The surface that the binder covers on this target, a bacterial thioredoxin-like fold domain-containing protein, is made mostly of loops and short stretches of helix. Nonpolar side chains fill much of it, with a few polar and acidic groups among them. The binder is a 73-residue minibinder that meets it with two helices.

Target: MKHKVIVRIFALPMVACDPGKTWKAAAEMMARRLKDRYGDAVQVEFVEIFAPESFQYPEILALLQNDQAPPFVTLNGKLIQSGGKLSERAIRTVIEELLTCTNGAKSALETVSLS

Starting binder: PSELEELREAKERVRAEKREQLELAAELLDKAEETTSARARADYERRHEEAYNRLVDLQFEIQRLMAAIAELQ

Predicted structure:
Amino acid sequence: MKHKVIVRIFALPMVACDPGKTWKAAAEMMARRLKDRYGDAVQVEFVEIFAPESFQYPEILALLQNDQAPPFVTLNGKLIQSGGKLSERAIRTVIEELLTCTNGAKSALETVSLS
Amino acid sequence: PSELEELREAKERVRAEKREQLELAAELLDKAEETTSARARADYERRHEEAYNRLVDLQFEIQRLMAAIAELQ
Repeated sequence: MKHKVIVRIFALPMVACDPGKTWKAAAEMMARRLKDRYGDAVQVEFVEIFAPESFQYPEILALLQNDQAPPFVTLNGKLIQSGGKLSERAIRTVIEELLTCTNGAKSALETVSLS
Repeated sequence: PSELEELREAKERVRAEKREQLELAAELLDKAEETTSARARADYERRHEEAYNRLVDLQFEIQRLMAAIAELQ
């Protein structure tokens, strides 16, 4: 198995402009599609903002204190998206970059070629 | 004061309360973890849930205020 990309979605319990819709439901739908596309290379986790588990992520709480609006998406701990709607296309682009970057064999081959 | 100035002042009041509630929520979680009394833990957890509900409301309010400020700028 190659390196795993952990997609972590941090959101409030409800979509502010649509109180009948939840961020968790949107995240679960997207997680299904990402799992279908990438299999075991991707793991998707949802963290409800201000719930107890969110306090394990001080960097996310700091974003909220700096007027950044949820939802927040991190890939392997790196923030790639804040605010608006969840963009699966943007998430897929970064997933593919991370999966390519963890292939260190290409870098080693380039170095050997030059020598 | 202008409407924009009033919105900015309201935002700062909400931000200050949000910071206070966040500190309280973190303290309540620490106390819930530290206590050996089941009754005290339940009380800390209940008070944390109250802070959580307030924090969610404050976050929606600050986002509403930010949107209103952006509309006027």

Nothing here has been measured: the structures and the effects on binding all come from computational prediction.

At the start, the binder's first helix faces the target's F55 and the stretch from L61 to D67, while its second helix runs past the target's E48 to P52 and the loop from L12 to A16. Every swap is in the binder, and each variant is compared with the baseline, the best design up to that point.

Modeling suggests that, upon R15Q/K18P, the binder loses much of its affinity for the target. In the baseline, R15 forms a salt bridge with the target's D67, and K18 hydrogen-bonds to the backbone of the target's L64. The variant cannot be placed on the target with confidence. Proline lacks the backbone NH that a helix needs and may distort the first helix, but the two swaps are not separated here.

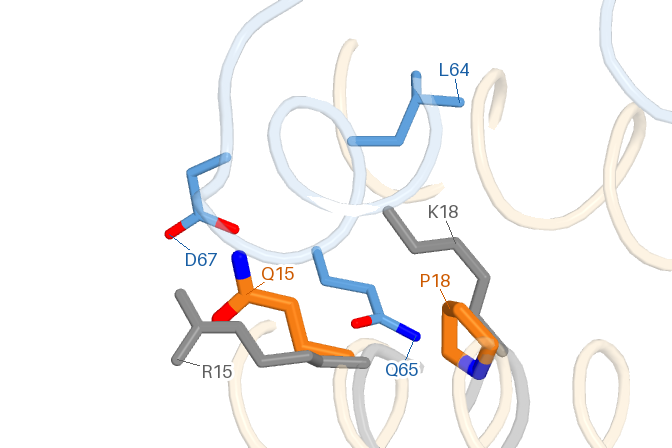
R15Q/K18P laid onto the baseline's pose near target L64, Q65 and D67, with old side chains gray, new ones orange and target residues blue. Throughout, dashed lines are the polar contacts of just the one model drawn; some don't hold up in repeat predictions, and the text doesn't count them.

What K18M/A25G does to predicted binding is strengthen it. Methionine gives up the hydrogen bond to the target's L64 backbone and only grazes target F50 and Q65. Glycine, also in the first helix, keeps just a trace of alanine's contact with target F55, and the binder's V56 leaves target P13. These thinner contacts do not explain the gain, and neither swap can claim it alone. Both enter the baseline.

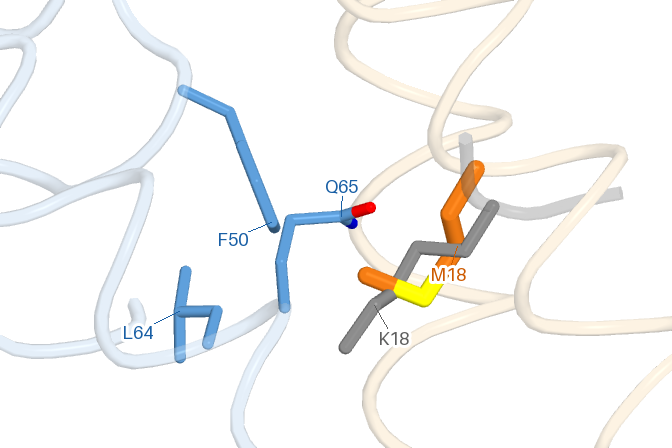
K18M with the target's F50, L64 and Q65.

The L29F/L55V variant's affinity for the target is estimated to be far lower than the baseline's. The binder's L29, in the first helix, normally rests against target P52 and F55, and its L55, in the second, against target F50. No reliable complex emerges after the swaps. Both positions stay hydrophobic, so shape is the likely problem: phenylalanine may crowd its site, or the shorter valine may fall short of its partner.

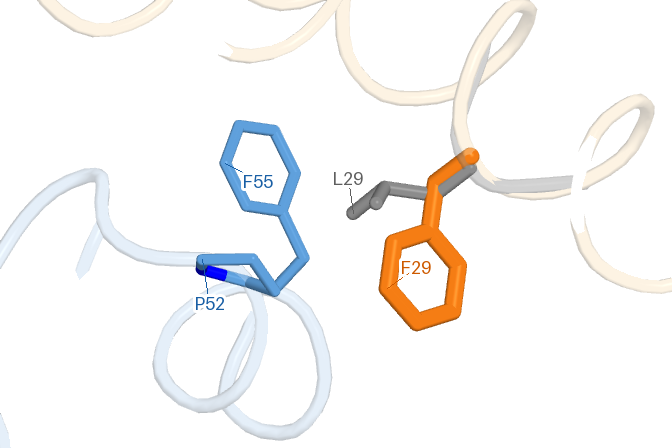
L29F laid onto the baseline's pose, with the target's P52 and F55.

Judged against the baseline, the K11F/L55Y variant's modeled hold on the target is much looser. K11, early in the first helix, forms a salt bridge with the target's D67, which phenylalanine cannot do. Tyrosine puts a larger ring with a polar tip where leucine meets target F50. Either could be responsible, and the variant's position is too uncertain for its contacts to be read.

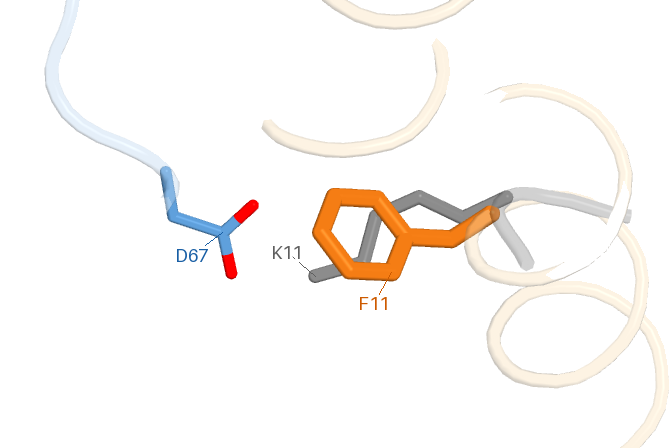
K11F laid onto the baseline's pose, with the target's D67.

With H48W, modeling suggests that the binder loses affinity. Histidine at this second-helix position lies against the target's P52 and F55. Tryptophan keeps P52 but trades F55 for A51, and farther along the helix the binder's F60 loses target A16. The double ring may be too large to sit as histidine does, shifting the helix a little.

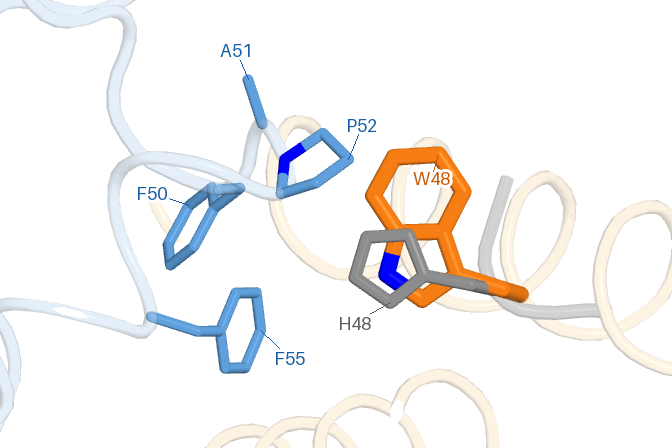
H48W with the target's F50, A51, P52 and F55.

What R15Q does by itself to computed binding is leave it about as is. In the current baseline, arginine pairs with the target's D67, lies against its Q65 and hydrogen-bonds to the backbone of its L64 and Q65. Glutamine retains only a hydrogen bond to D67, and the binder's Q59 loses target L12. A neutral polar partner for D67 seems to suffice here, which points toward proline as the trouble in R15Q/K18P, although the baseline has since changed. R15 stays.

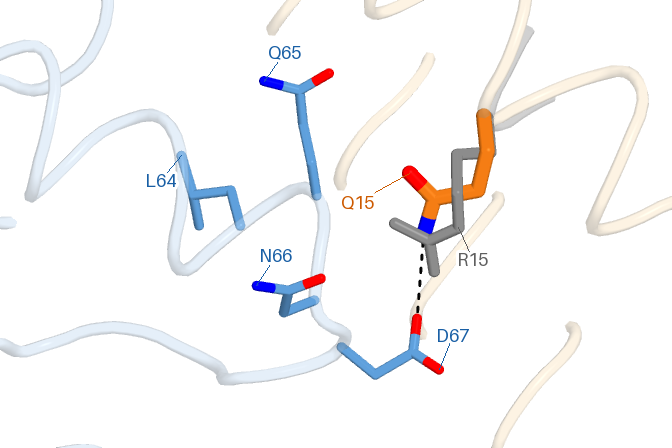
R15Q with the target's L64, Q65, N66 and D67.

The Y52K variant's affinity is estimated to be higher than the baseline's. Tyrosine, in the second helix, hydrogen-bonds to E48 on a target strand and packs against target E48, F50 and A51. Lysine turns the hydrogen bond into a salt bridge and still lies along F50 and A51, while the binder's V56 regains target P13. Lysine probably suits the site because it offers both a hydrocarbon stem for the nonpolar loop and a positive tip for the acid. Y52K is carried forward.

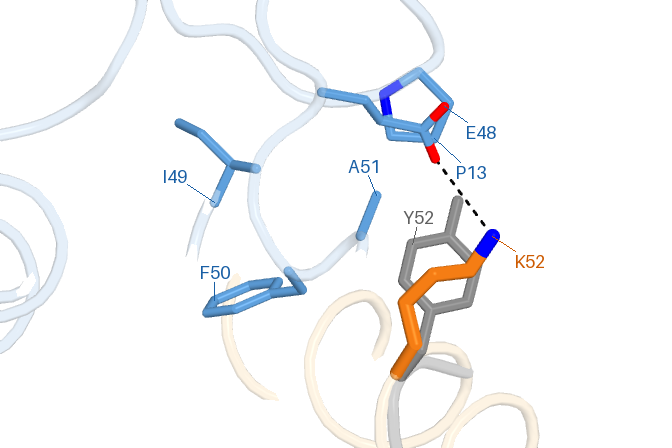
Y52K with the target's P13, E48, I49, F50 and A51.

Set against this new baseline, the L55W variant's predicted hold is looser. Leucine touches only the target's F50, whereas tryptophan also reaches its L12, I49 and L64. The binder's R19, L22 and H48 pick up contacts too, but K11 loses its salt bridge to target D67, R15 its hydrogen bond to the target's Q65 backbone, and H48 its packing on target P52. The large ring seems to win local contact at the cost of how both helices sit.

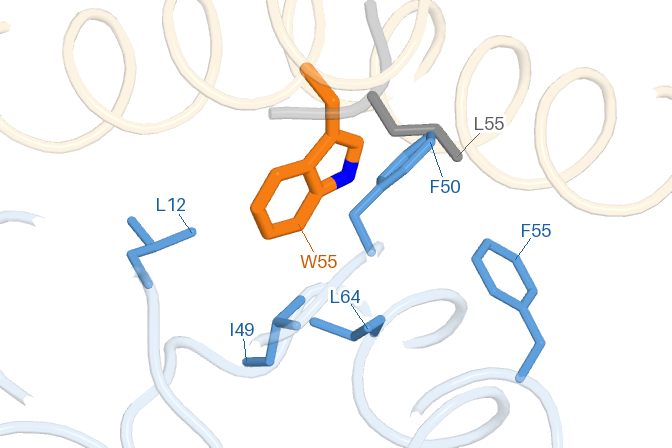
L55W with the target's L12, I49, F50, F55 and L64.

Modeling indicates that K52Y/V56T costs the binder affinity. The restored tyrosine still covers the target's F50 and A51, but offers its E48 a hydrogen bond in place of the salt bridge. One turn along, threonine brings a hydroxyl to where valine meets target P13; it loses that contact and only brushes target F50. The result agrees with the earlier preference for lysine, and leaves threonine's share unknown.

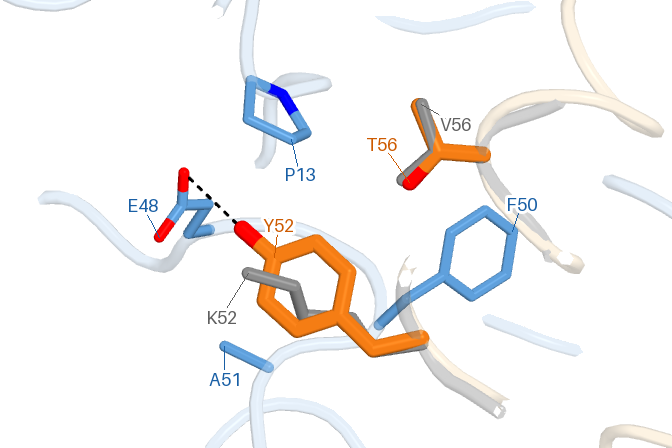
K52Y/V56T with the target's P13, E48, F50 and A51.

The expected effect of A26G is to leave binding much as it is. Alanine's methyl group, on the first helix, sits against the target's F55, which glycine hardly reaches. The binder's R15 also loses its hydrogen bond to the target's Q65 backbone. Neither contact appears to contribute much, and the baseline keeps A26.

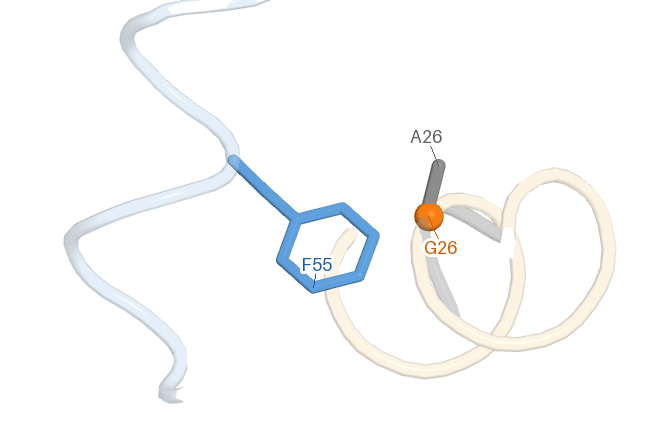
A26G with the target's F55.

The H48F/E71A variant's affinity is estimated to be close to the baseline's. Phenylalanine covers the target's P52 and F55, just as histidine does. Position 71, near the end of the second helix, has no lasting contact with the target as either glutamate or alanine. With the interface so little changed, a similar result makes sense, and neither swap is kept.

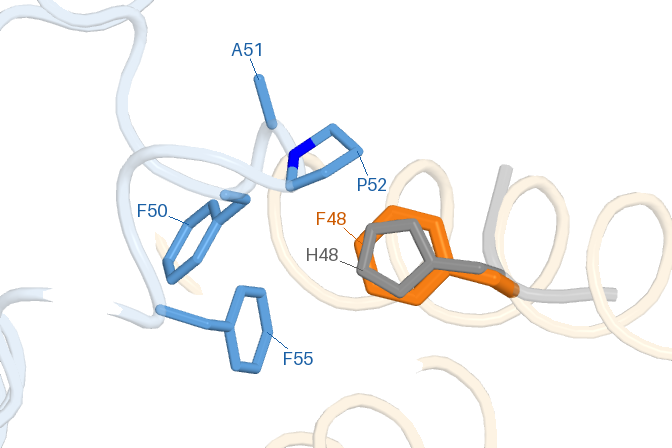
H48F with the target's F50, A51, P52 and F55.

Compared with the baseline, the F60Y variant's computed hold is neither firmer nor looser. Phenylalanine, in the second helix, lies on the target's L12 and M14. Tyrosine keeps L12 and hydrogen-bonds to the M14 backbone, while the binder's R15 loses its bond to the target's Q65 backbone. A buried hydrogen bond must repay the loss of bonds to water, which may be why the new one brings no net gain. F60 remains.

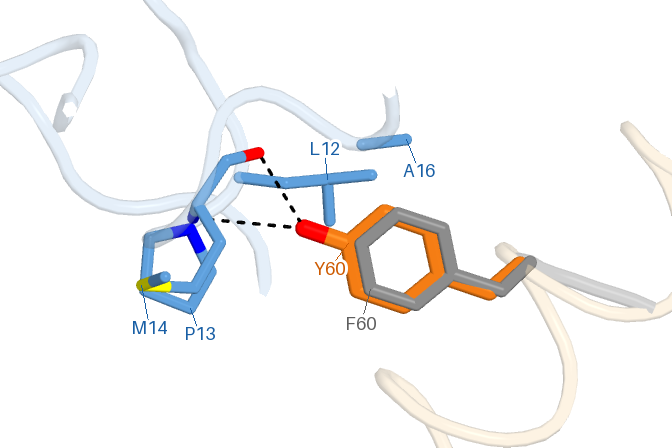
F60Y with the target's L12, P13, M14 and A16.

Modeling suggests that, upon H48F alone, the binder retains its affinity. Phenylalanine keeps histidine's contacts with the target's P52 and F55 and adds A51, to no clear benefit. Taken with H48W, this implies that the site accepts a single ring, polar or not, more readily than a fused pair. The baseline keeps histidine.

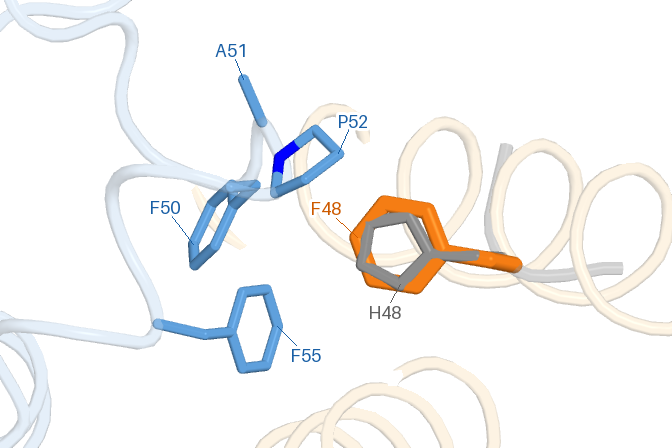
H48F with the target's F50, A51, P52 and F55.

What M18Q/A26Q/I62M does to modeled binding is strengthen it. Where methionine only skims the target's F50 and Q65, Q18 hydrogen-bonds to Q65, a natural pairing because each amide can both donate and accept. Q26 rests on target F55, as alanine does, and position 62 in the second helix has no regular target contact before or after. The binder's R15 also gains a hydrogen bond from its backbone to target Q65, and its L22 gains packing on target L61. Closer pairing around Q65 is a plausible cause, though no swap is tested alone. All three join the baseline.

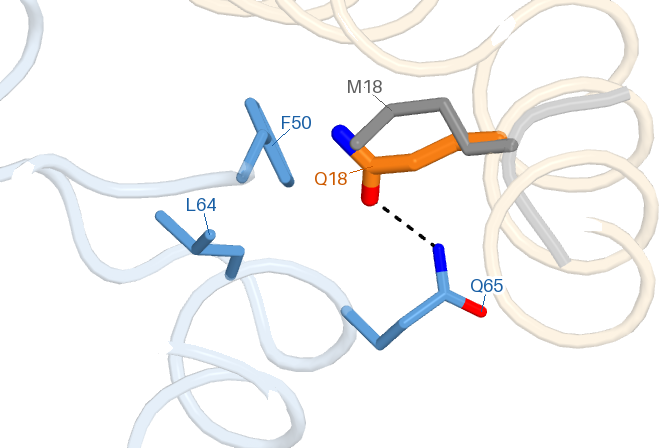
M18Q with the target's F50, L64 and Q65.

The M66F variant's estimated affinity is near that of the baseline. Late in the second helix, methionine and phenylalanine each lean on the target's D67. Neither can pair with its charge, so the ring presumably offers nothing that methionine lacks. M66 stays.

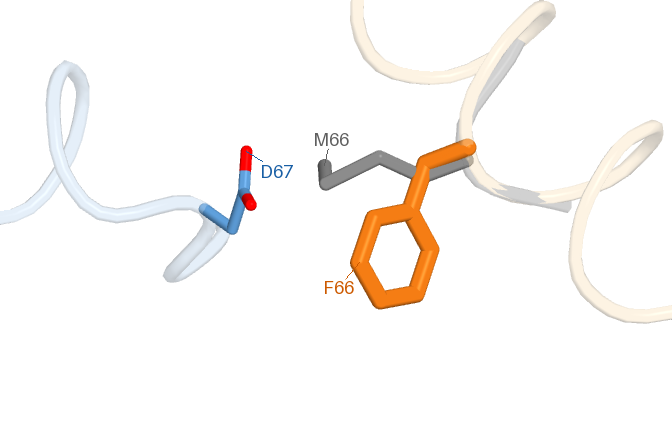
M66F with the target's D67.

Judged against the baseline, the K11N/R19H/Q26Y variant's predicted hold is far looser. All three swaps lie in the first helix, where K11 forms a salt bridge with target D67, R19 hydrogen-bonds to target Q65 and Q26 lies against target F55. The model finds no trustworthy placement for the variant. Asparagine and histidine are shorter and largely uncharged, so they may miss their partners, and tyrosine may crowd F55. The loss cannot be assigned to any one of them.

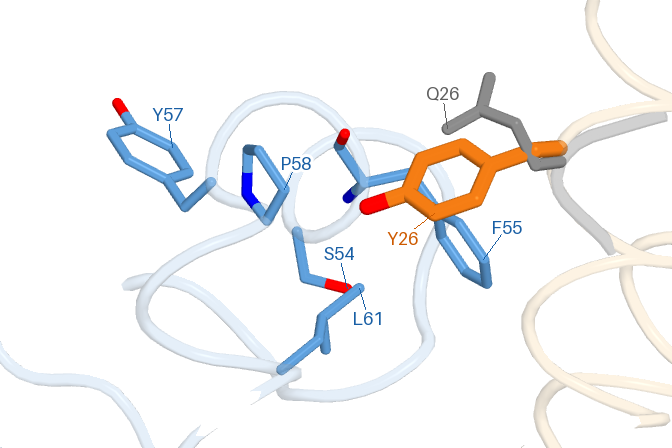
Q26Y laid onto the baseline's pose, with the target's S54, F55, Y57, P58 and L61.

The best design overall is therefore the one reached with M18Q/A26Q/I62M. It differs from the start by K18Q/A25G/A26Q/Y52K/I62M, has a confidently modeled interface, and is predicted to bind far better.

Final binder: PSELEELREAKERVRAEQREQLELGQELLDKAEETTSARARADYERRHEEAKNRLVDLQFEMQRLMAAIAELQ

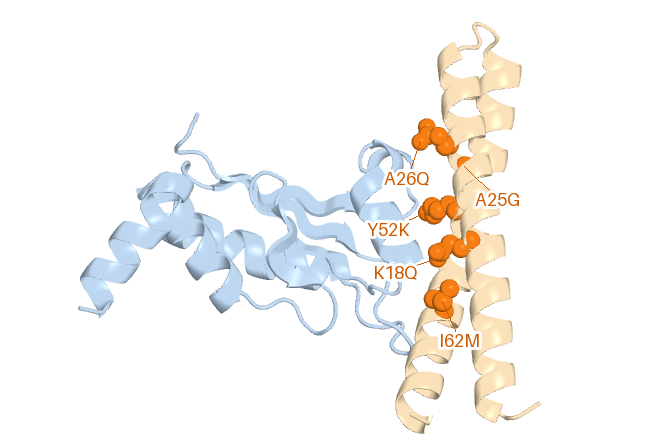
The whole final complex, with the target pale blue, the binder pale orange and the side chains that differ from the start as orange spheres.

For this target, the predictions favor a nonpolar center of moderately sized side chains. The binder's L22, L29 and L55 and a single ring at 48 cover the target's F50, P52 and F55, while its V56, Q59 and F60 meet the target loop around L12 and P13. Around that center they favor matched polar groups: lysine at binder position 52 for the target's E48, the best-supported single gain, and K11 and R15 for the target's D67, with Q18 and R19 hydrogen-bonding to its Q65. Glutamine is tolerated at 15, glycine at 26, tyrosine at 60 and phenylalanine at 66.

The predictions weigh against tryptophan at binder position 48 or 55, even where it touches more of the target. On evidence from combined swaps only, they also discourage proline within the first helix, replacing K11, and changing the size of the leucines at 29 and 55.